Shaping a nanobody against DsrC

How does a binder hold on to a surface where oily and charged side chains lie close together? The site considered here, on the bacterial sulfur relay protein DsrC, mixes aromatic and aliphatic groups with acids, amides and an arginine across its helices and loops. Covering the nonpolar groups is generally favorable, but taking water away from their polar neighbors has a cost.

The target sequence is: MQIQSAIDLTTLDVDSEGYLTDATQWTPEIAREIARDAGIELTDKHVEVLQFLRERHFEGTPLTIRRVGKSGVVTIKEFYGLFPGGPLKVSSRIAGIPKPASCV

The starting nanobody is: EVQLVESGGGLVQAGGSLRLSCAASGFTVSDGYMYWYRQAPGKQRVVVASISSGGATAYSNSVKGRFTISRDNAKNTVYLQMNSLKPEDTAVYYCARSYWSSGLPSTHWGQGTQVTVSS

Computed backbone of the complex, before any changes:
């Protein structure tokens, strides 16, 4: 299997808080770089949460910690453990979606 | 062996339509993110559309409302329906697969197909 990158990751445009300004430009490689900047090594469970968040965002479904906890992907406790320092904000940044309007 | 083969490019008049196909082998197109990128002459390659493993779609502002990404799991193929084409849509279009394995990302690229939109 051969992996080729033709995207220049240094052209990544983020706002002053580190949120991707164009969610359509997000890739898994960008997610890994944002996660490393936040001190997080992504696991399969992290990736499941990121996929859930992006699916809901593009559906237009509002995101809350409660909704993530009811998702069947993670419990609220697991969510805090996976994304320390404000799990909805941190996970939204890594998922390349806009800063959440609510921290809870 | 992973392969992505784009087809359907060509010359079309402004206002016309084209449908690009990306036939995939060596993986299942629903296993991760599938993307259409384009690269205009002298420009960087940029995402124009994506479809997630769960089927959620996203589009750049420049193509939103005109382009539609879709997936046919039975044919293991991803499509880009391009309507209301403009000269600025002229580019090489690339199909790309992004996939996760144990938290690690992977990206595979097709060779690209040329789309030329004449005025």
């Amino acid at each position: 299997m051969q992996i080729q990158s033709a995207i220049d990751l240094t052209t990544l445009d983020v706002d002053s808080e580190g949120y991707l300004t164009d969610a359509t430009q997000w890739t898994p490689e960008i997610a890994r770089e944002i996660a490393r900047d936040a001190g997080i090594e992504l696991t399969d469970k992290h990736v499941e949460v990121l996929q859930f968040l992006r699916e809901r965002h593009f559906e237009g479904t509002p995101l809350t910690i409660r909704r993530v906890g009811k998702s069947g992907v993670v419990t609220i406790k697991e969510f805090y453990g996976l994304f320390p320092g404000g799990p909805l904000k941190v996970s939204s940044r890594i998922a390349g979606i806009p800063k959440p309007a609510s921290c809870v | 062996e992973v392969q992505l083969v784009e087809s359907g490019g060509g010359l079309v008049q402004a206002g016309g339509s084209l449908r690009l196909s990306c036939a995939a082998s060596g993986f299942t197109v629903s296993d991760g993110y599938m993307y259409w990128y384009r690269q205009a002459p002298g420009k960087q390659r940029v995402v124009v559309a994506s479809i997630s493993s769960g089927g959620a779609t996203a589009y750049s502002n420049s193509v939103k409302g005109r382009f539609t990404i879709s997936r046919d799991n039975a044919k293991n193929t991803v499509y880009l329906q391009m309507n209301s084409l403009k000269p600025e849509d002229t580019a090489v279009y690339y199909c790309a697969r992004s996939y996760w394995s144990s938290g690690l990302p992977s990206t595979h690229w097709g060779q690209g197909t040329q789309v030329t939109v004449s005025s």

All structures here are computed rather than measured, as is every verdict on whether a mutation strengthens, weakens or preserves binding. Residues are numbered sequentially along each chain, without an antibody numbering scheme. Each mutant is made from, and compared with, the best design so far, which at first is the starting nanobody.

1. The binder's P105, in CDR3, rests against target residues P28, E29 and R32. What happens when P105->G takes its ring away? The modelled interaction gets weaker, and proline stays. The mutant cannot be placed on the target with confidence, so its contacts are unknown. Glycine probably gives up both a packing surface and the backbone restraint that proline supplies.

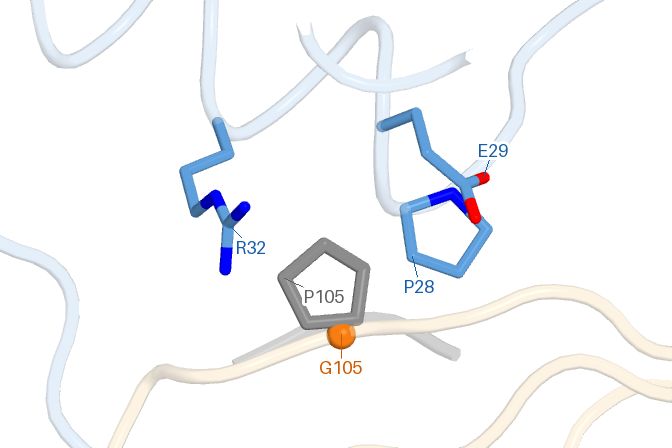
P105->G beside target P28, E29 and R32, with the old side chain in gray, the new residue in orange and the target's residues in blue. Each close-up shows one of several predicted models, with close polar atoms joined by dashes; some don't hold up in repeat predictions, and the text doesn't count them.

2. Next door in CDR3, L104 lies against the target's R32. Aromatic rings can stack on arginine, so how does L104->F fare? It is predicted to be deleterious and is set aside. No reliable bound arrangement emerges, and one possible reason is that a broad, rigid ring fits this spot less easily than leucine.

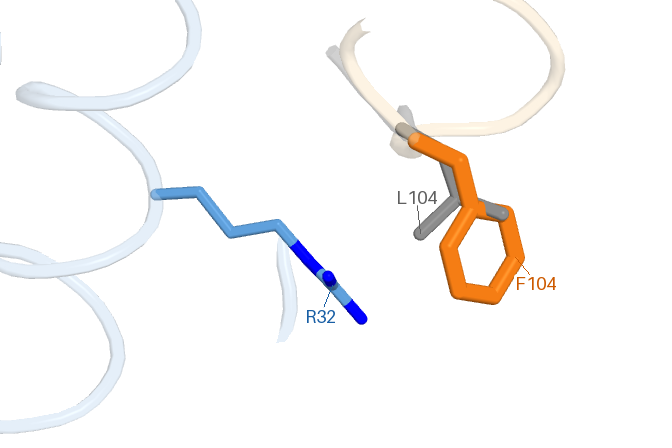
L104->F shown with the target's R32.

3. Suppose the binder's P105 offers target P28, E29 and R32 a longer nonpolar side chain. What does P105->M do? This mutation is expected to hurt, and the starting design stands. The mutant's placement is uncertain, but since both glycine and methionine fall short, proline's shape may matter more than the amount of nonpolar surface.

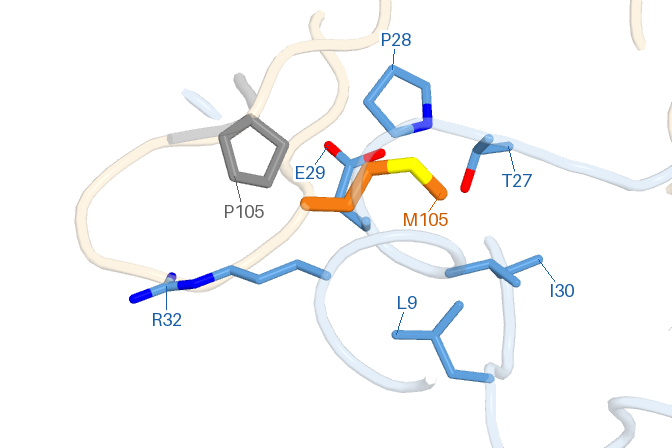
P105->M laid onto the earlier design's pose, with nearby target residues including P28, E29 and R32.

4. Tryptophan has a large, electron-rich ring system that often pairs with cations. What follows from L104->W, where the binder's leucine meets target R32? The change is predicted to be damaging, so leucine remains. There is no trustworthy pose to inspect, although the matching result with phenylalanine suggests that aromatic bulk is awkward here.

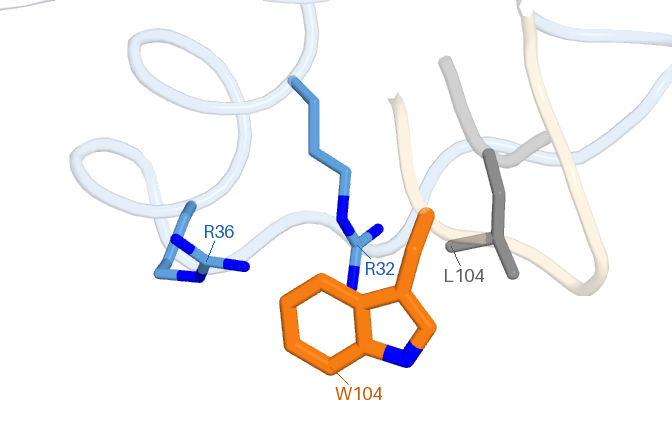
L104->W near target R32 and R36.

5. W100, in the binder's CDR3, sits in a nonpolar patch formed by target W26, P28, A31, L42 and V47. What should we expect from the smaller ring of W100->F? The modelled interaction gets much stronger, and this mutant becomes the best design so far. F100 keeps target W26, P28 and V47. Elsewhere, binder Y33 gains target P28, and binder A58 takes over target T24 from binder V47. Binder H108 leaves target M1, and the G103 backbone loses its hydrogen bond to target D44. Phenylalanine plausibly fits the patch with less crowding, letting the nanobody settle in a way that outweighs those losses.

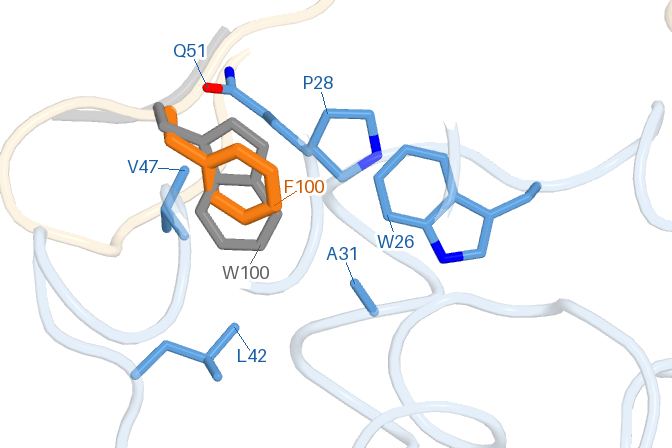
W100->F among target W26, P28, A31, L42, V47 and Q51.

6. In CDR2, the binder's Y59 only grazes target T24. Does enlarging it through Y59->W make a difference? It is expected to hurt, and tyrosine is retained. Tryptophan makes the same glancing contact with T24, so the contacts leave the decline unexplained.

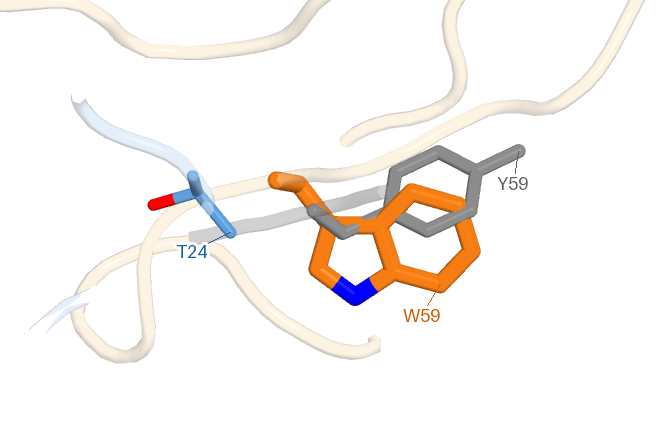
Y59->W next to target T24.

7. G103, in CDR3, lies just within reach of target L42, T43, D44 and V47. What if G103->F gives it a side chain? The modelled interaction becomes far weaker, and the mutation is dropped. With no dependable pose, we can only infer that the ring lacks room or that the loop needs a backbone conformation available mainly to glycine.

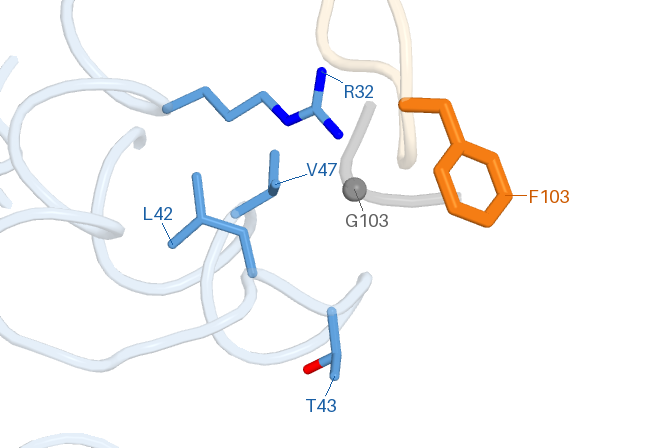
G103->F superimposed on the earlier design's pose, with target R32, L42, T43 and V47.

8. Another small CDR3 residue, S106, brushes target E29. How does the design respond to S106->F? The mutation is predicted to be beneficial and joins F100 in the best design so far. Yet F106 has no consistent target partner in this model, so direct contacts do not account for the gain. An effect on the loop's shape is one possibility.

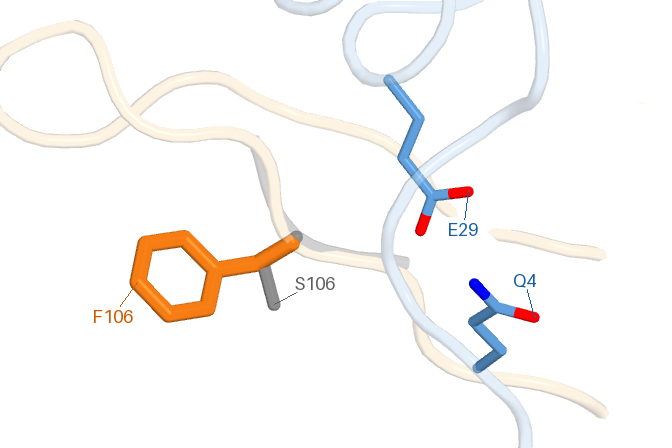
S106->F with target Q4 and E29.

9. Of the target residues that binder P105 touches, P28 is nonpolar while E29 and R32 are charged. How does a hydrogen-bonding amide, P105->Q, suit that mixture? It is predicted to be severely damaging, and proline is kept. The mutant has no well-defined placement. Any hydrogen bonds that glutamine could offer presumably fail to repay the loss of a compact, rigid ring.

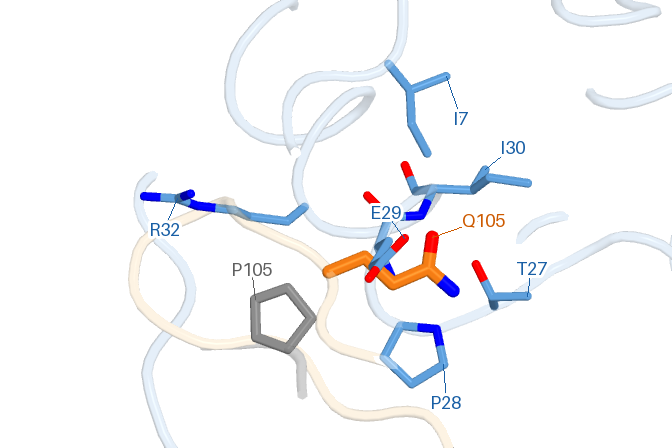
P105->Q overlaid on the earlier design's pose, among target residues including P28, E29 and R32.

10. The binder's G54, in CDR2, makes only slight contact with target E55. What comes of placing a positive charge there with G54->K? The predicted effect is neutral, and the mutation is not carried forward. Lysine does lie against E55, but the attraction may be offset by the cost of shedding water and restraining a flexible side chain.

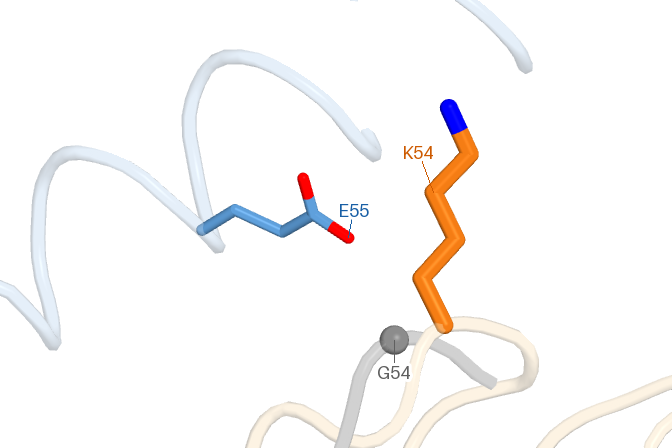
G54->K beside target E55.

11. In the best design so far, L104 of CDR3 merely skims target R32. What does L104->K do so near an arginine? It is predicted to be tolerated, with no clear gain, so leucine stays. The lysine makes no lasting target contact, while binder F100 picks up target L42 and loses A31, which it touches in the parent design. A flexible lysine can probably turn toward water, a way out that the aromatic rings tried here may lack.

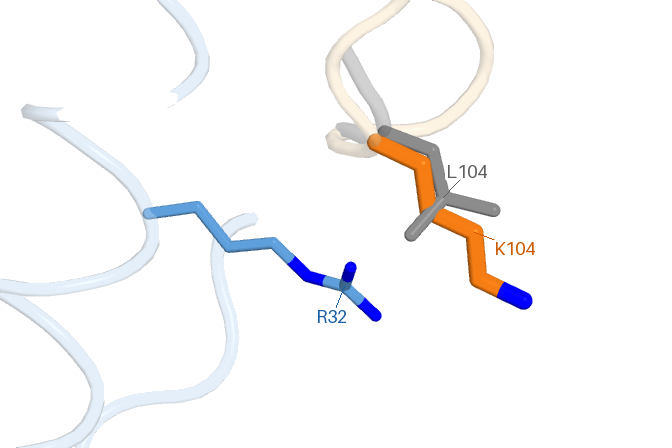
L104->K alongside target R32.

12. Leucine is nonpolar, branched and shorter than methionine. How does P105->L perform against target P28, E29 and R32, the partners of the binder's proline? The mutation is predicted to be strongly deleterious and is discarded. Leucine still touches those residues, binder T107 gains target E29, and F100 gains target L42. However, binder Y35 loses its hydrogen bond to the backbone of target W26, and F100 loses target W26 and A31. Taken with the other substitutions here, this suggests that proline holds CDR3 in a position on which the wider interface depends.

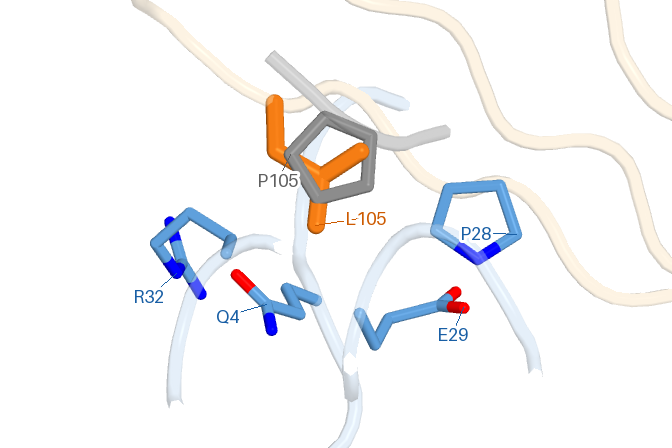
P105->L with target Q4, P28, E29 and R32.

13. The binder's A58, in CDR2, sits against target T24 and F58. What is the effect of adding two methyl groups through A58->V? It is predicted to be advantageous, and valine enters the best design so far. V58 has the same partners, so the likely explanation is a snugger fit against the target's threonine and aromatic ring.

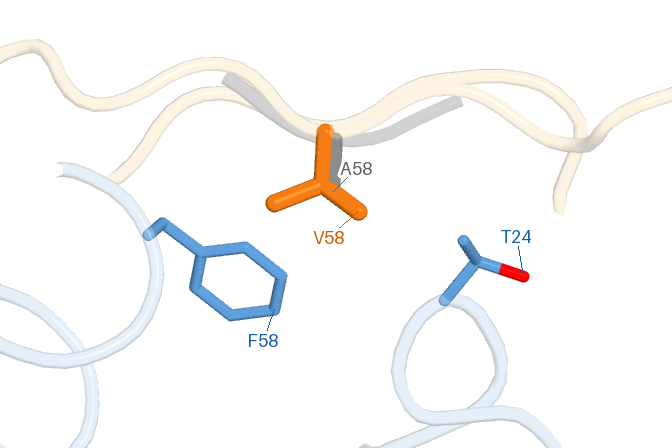
A58->V next to target T24 and F58.

14. Over in CDR1, S30 has no regular contact with the target. Does S30->T matter? The modelled interaction stays about the same, and serine is left in place. Threonine finds no steady partner either, as seems reasonable for a conservative change away from the interface.

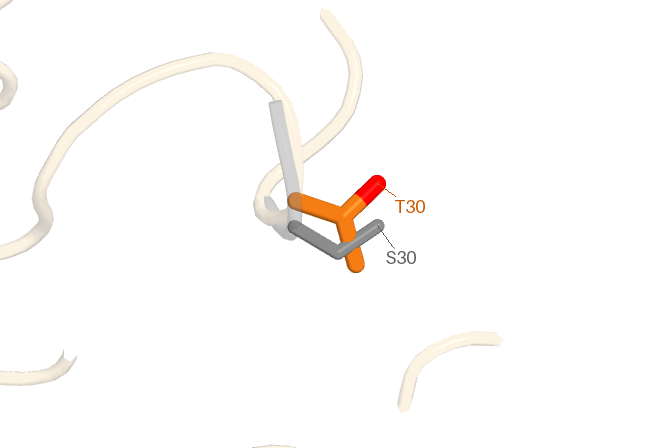
S30->T, with no target residue close enough to be drawn.

15. In the model of the best design so far, F106 of CDR3 now leans on target Q2. What happens if F106->Q presents that glutamine with another? The modelled interaction weakens, so phenylalanine stays. Q106 holds no steady target contact, and the binder's framework residue V47 loses both its packing and its backbone hydrogen bond with target Q25. New contacts from binder A56, V58 and F100 to target F58, A23 and L42, respectively, apparently do not compensate. Since serine and glutamine both trail phenylalanine, a large nonpolar group may help seat this part of the loop.

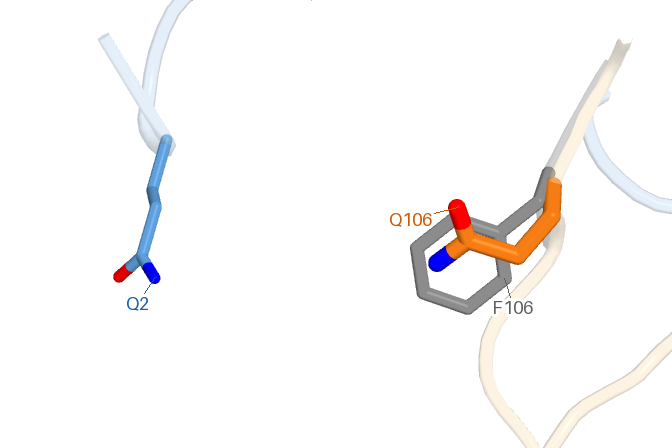
F106->Q near target Q2.

16. The binder's S53, in CDR2, forms a hydrogen bond with target Q51. Aspartate can accept hydrogen bonds too, so where does S53->D lead? It is expected to hurt and is not adopted. The new carboxylate lies close to target E55, so the mutation probably trades a useful hydrogen bond for repulsion between like charges.

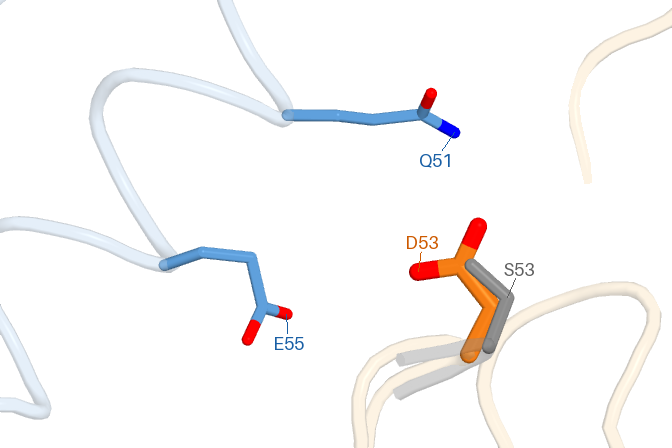
S53->D with target Q51 and E55.

The best design overall carries A58->V, W100->F and S106->F. Its predicted interaction is far stronger than that of the starting nanobody, and its interface is modelled with confidence.

Its sequence is: EVQLVESGGGLVQAGGSLRLSCAASGFTVSDGYMYWYRQAPGKQRVVVASISSGGATVYSNSVKGRFTISRDNAKNTVYLQMNSLKPEDTAVYYCARSYFSSGLPFTHWGQGTQVTVSS

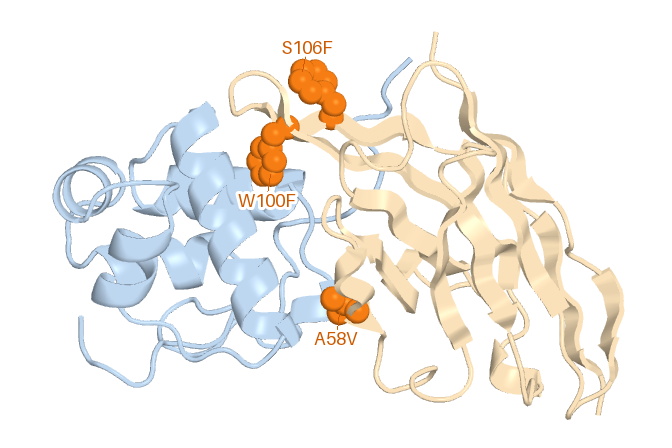
The whole final complex, with the target in pale blue, the binder in pale orange and the side chains that differ from the start as orange spheres.

What, then, does DsrC want from a binder? The predictions favor a closely fitted CDR3. That means phenylalanine over tryptophan at binder position 100, facing target W26, P28, A31 and V47, and proline at 105, against target P28, E29 and R32. They also favor glycine at 103 and phenylalanine at 106, though the reasons are less clear. In CDR2, they prefer valine to alanine at 58, against target T24 and F58, and an uncharged serine at 53 to pair with target Q51.

The final model draws further support from binder Y33 and S98 around target P28, and from hydrogen bonds linking binder Y35, V47 and S102 to target W26, Q25 and D44, respectively, although no mutant tests these positions. On the binder, the predictions argue against replacing P105, putting aromatic bulk at 103 or 104, enlarging Y59 to tryptophan, or placing an acid at 53 near the target's E55.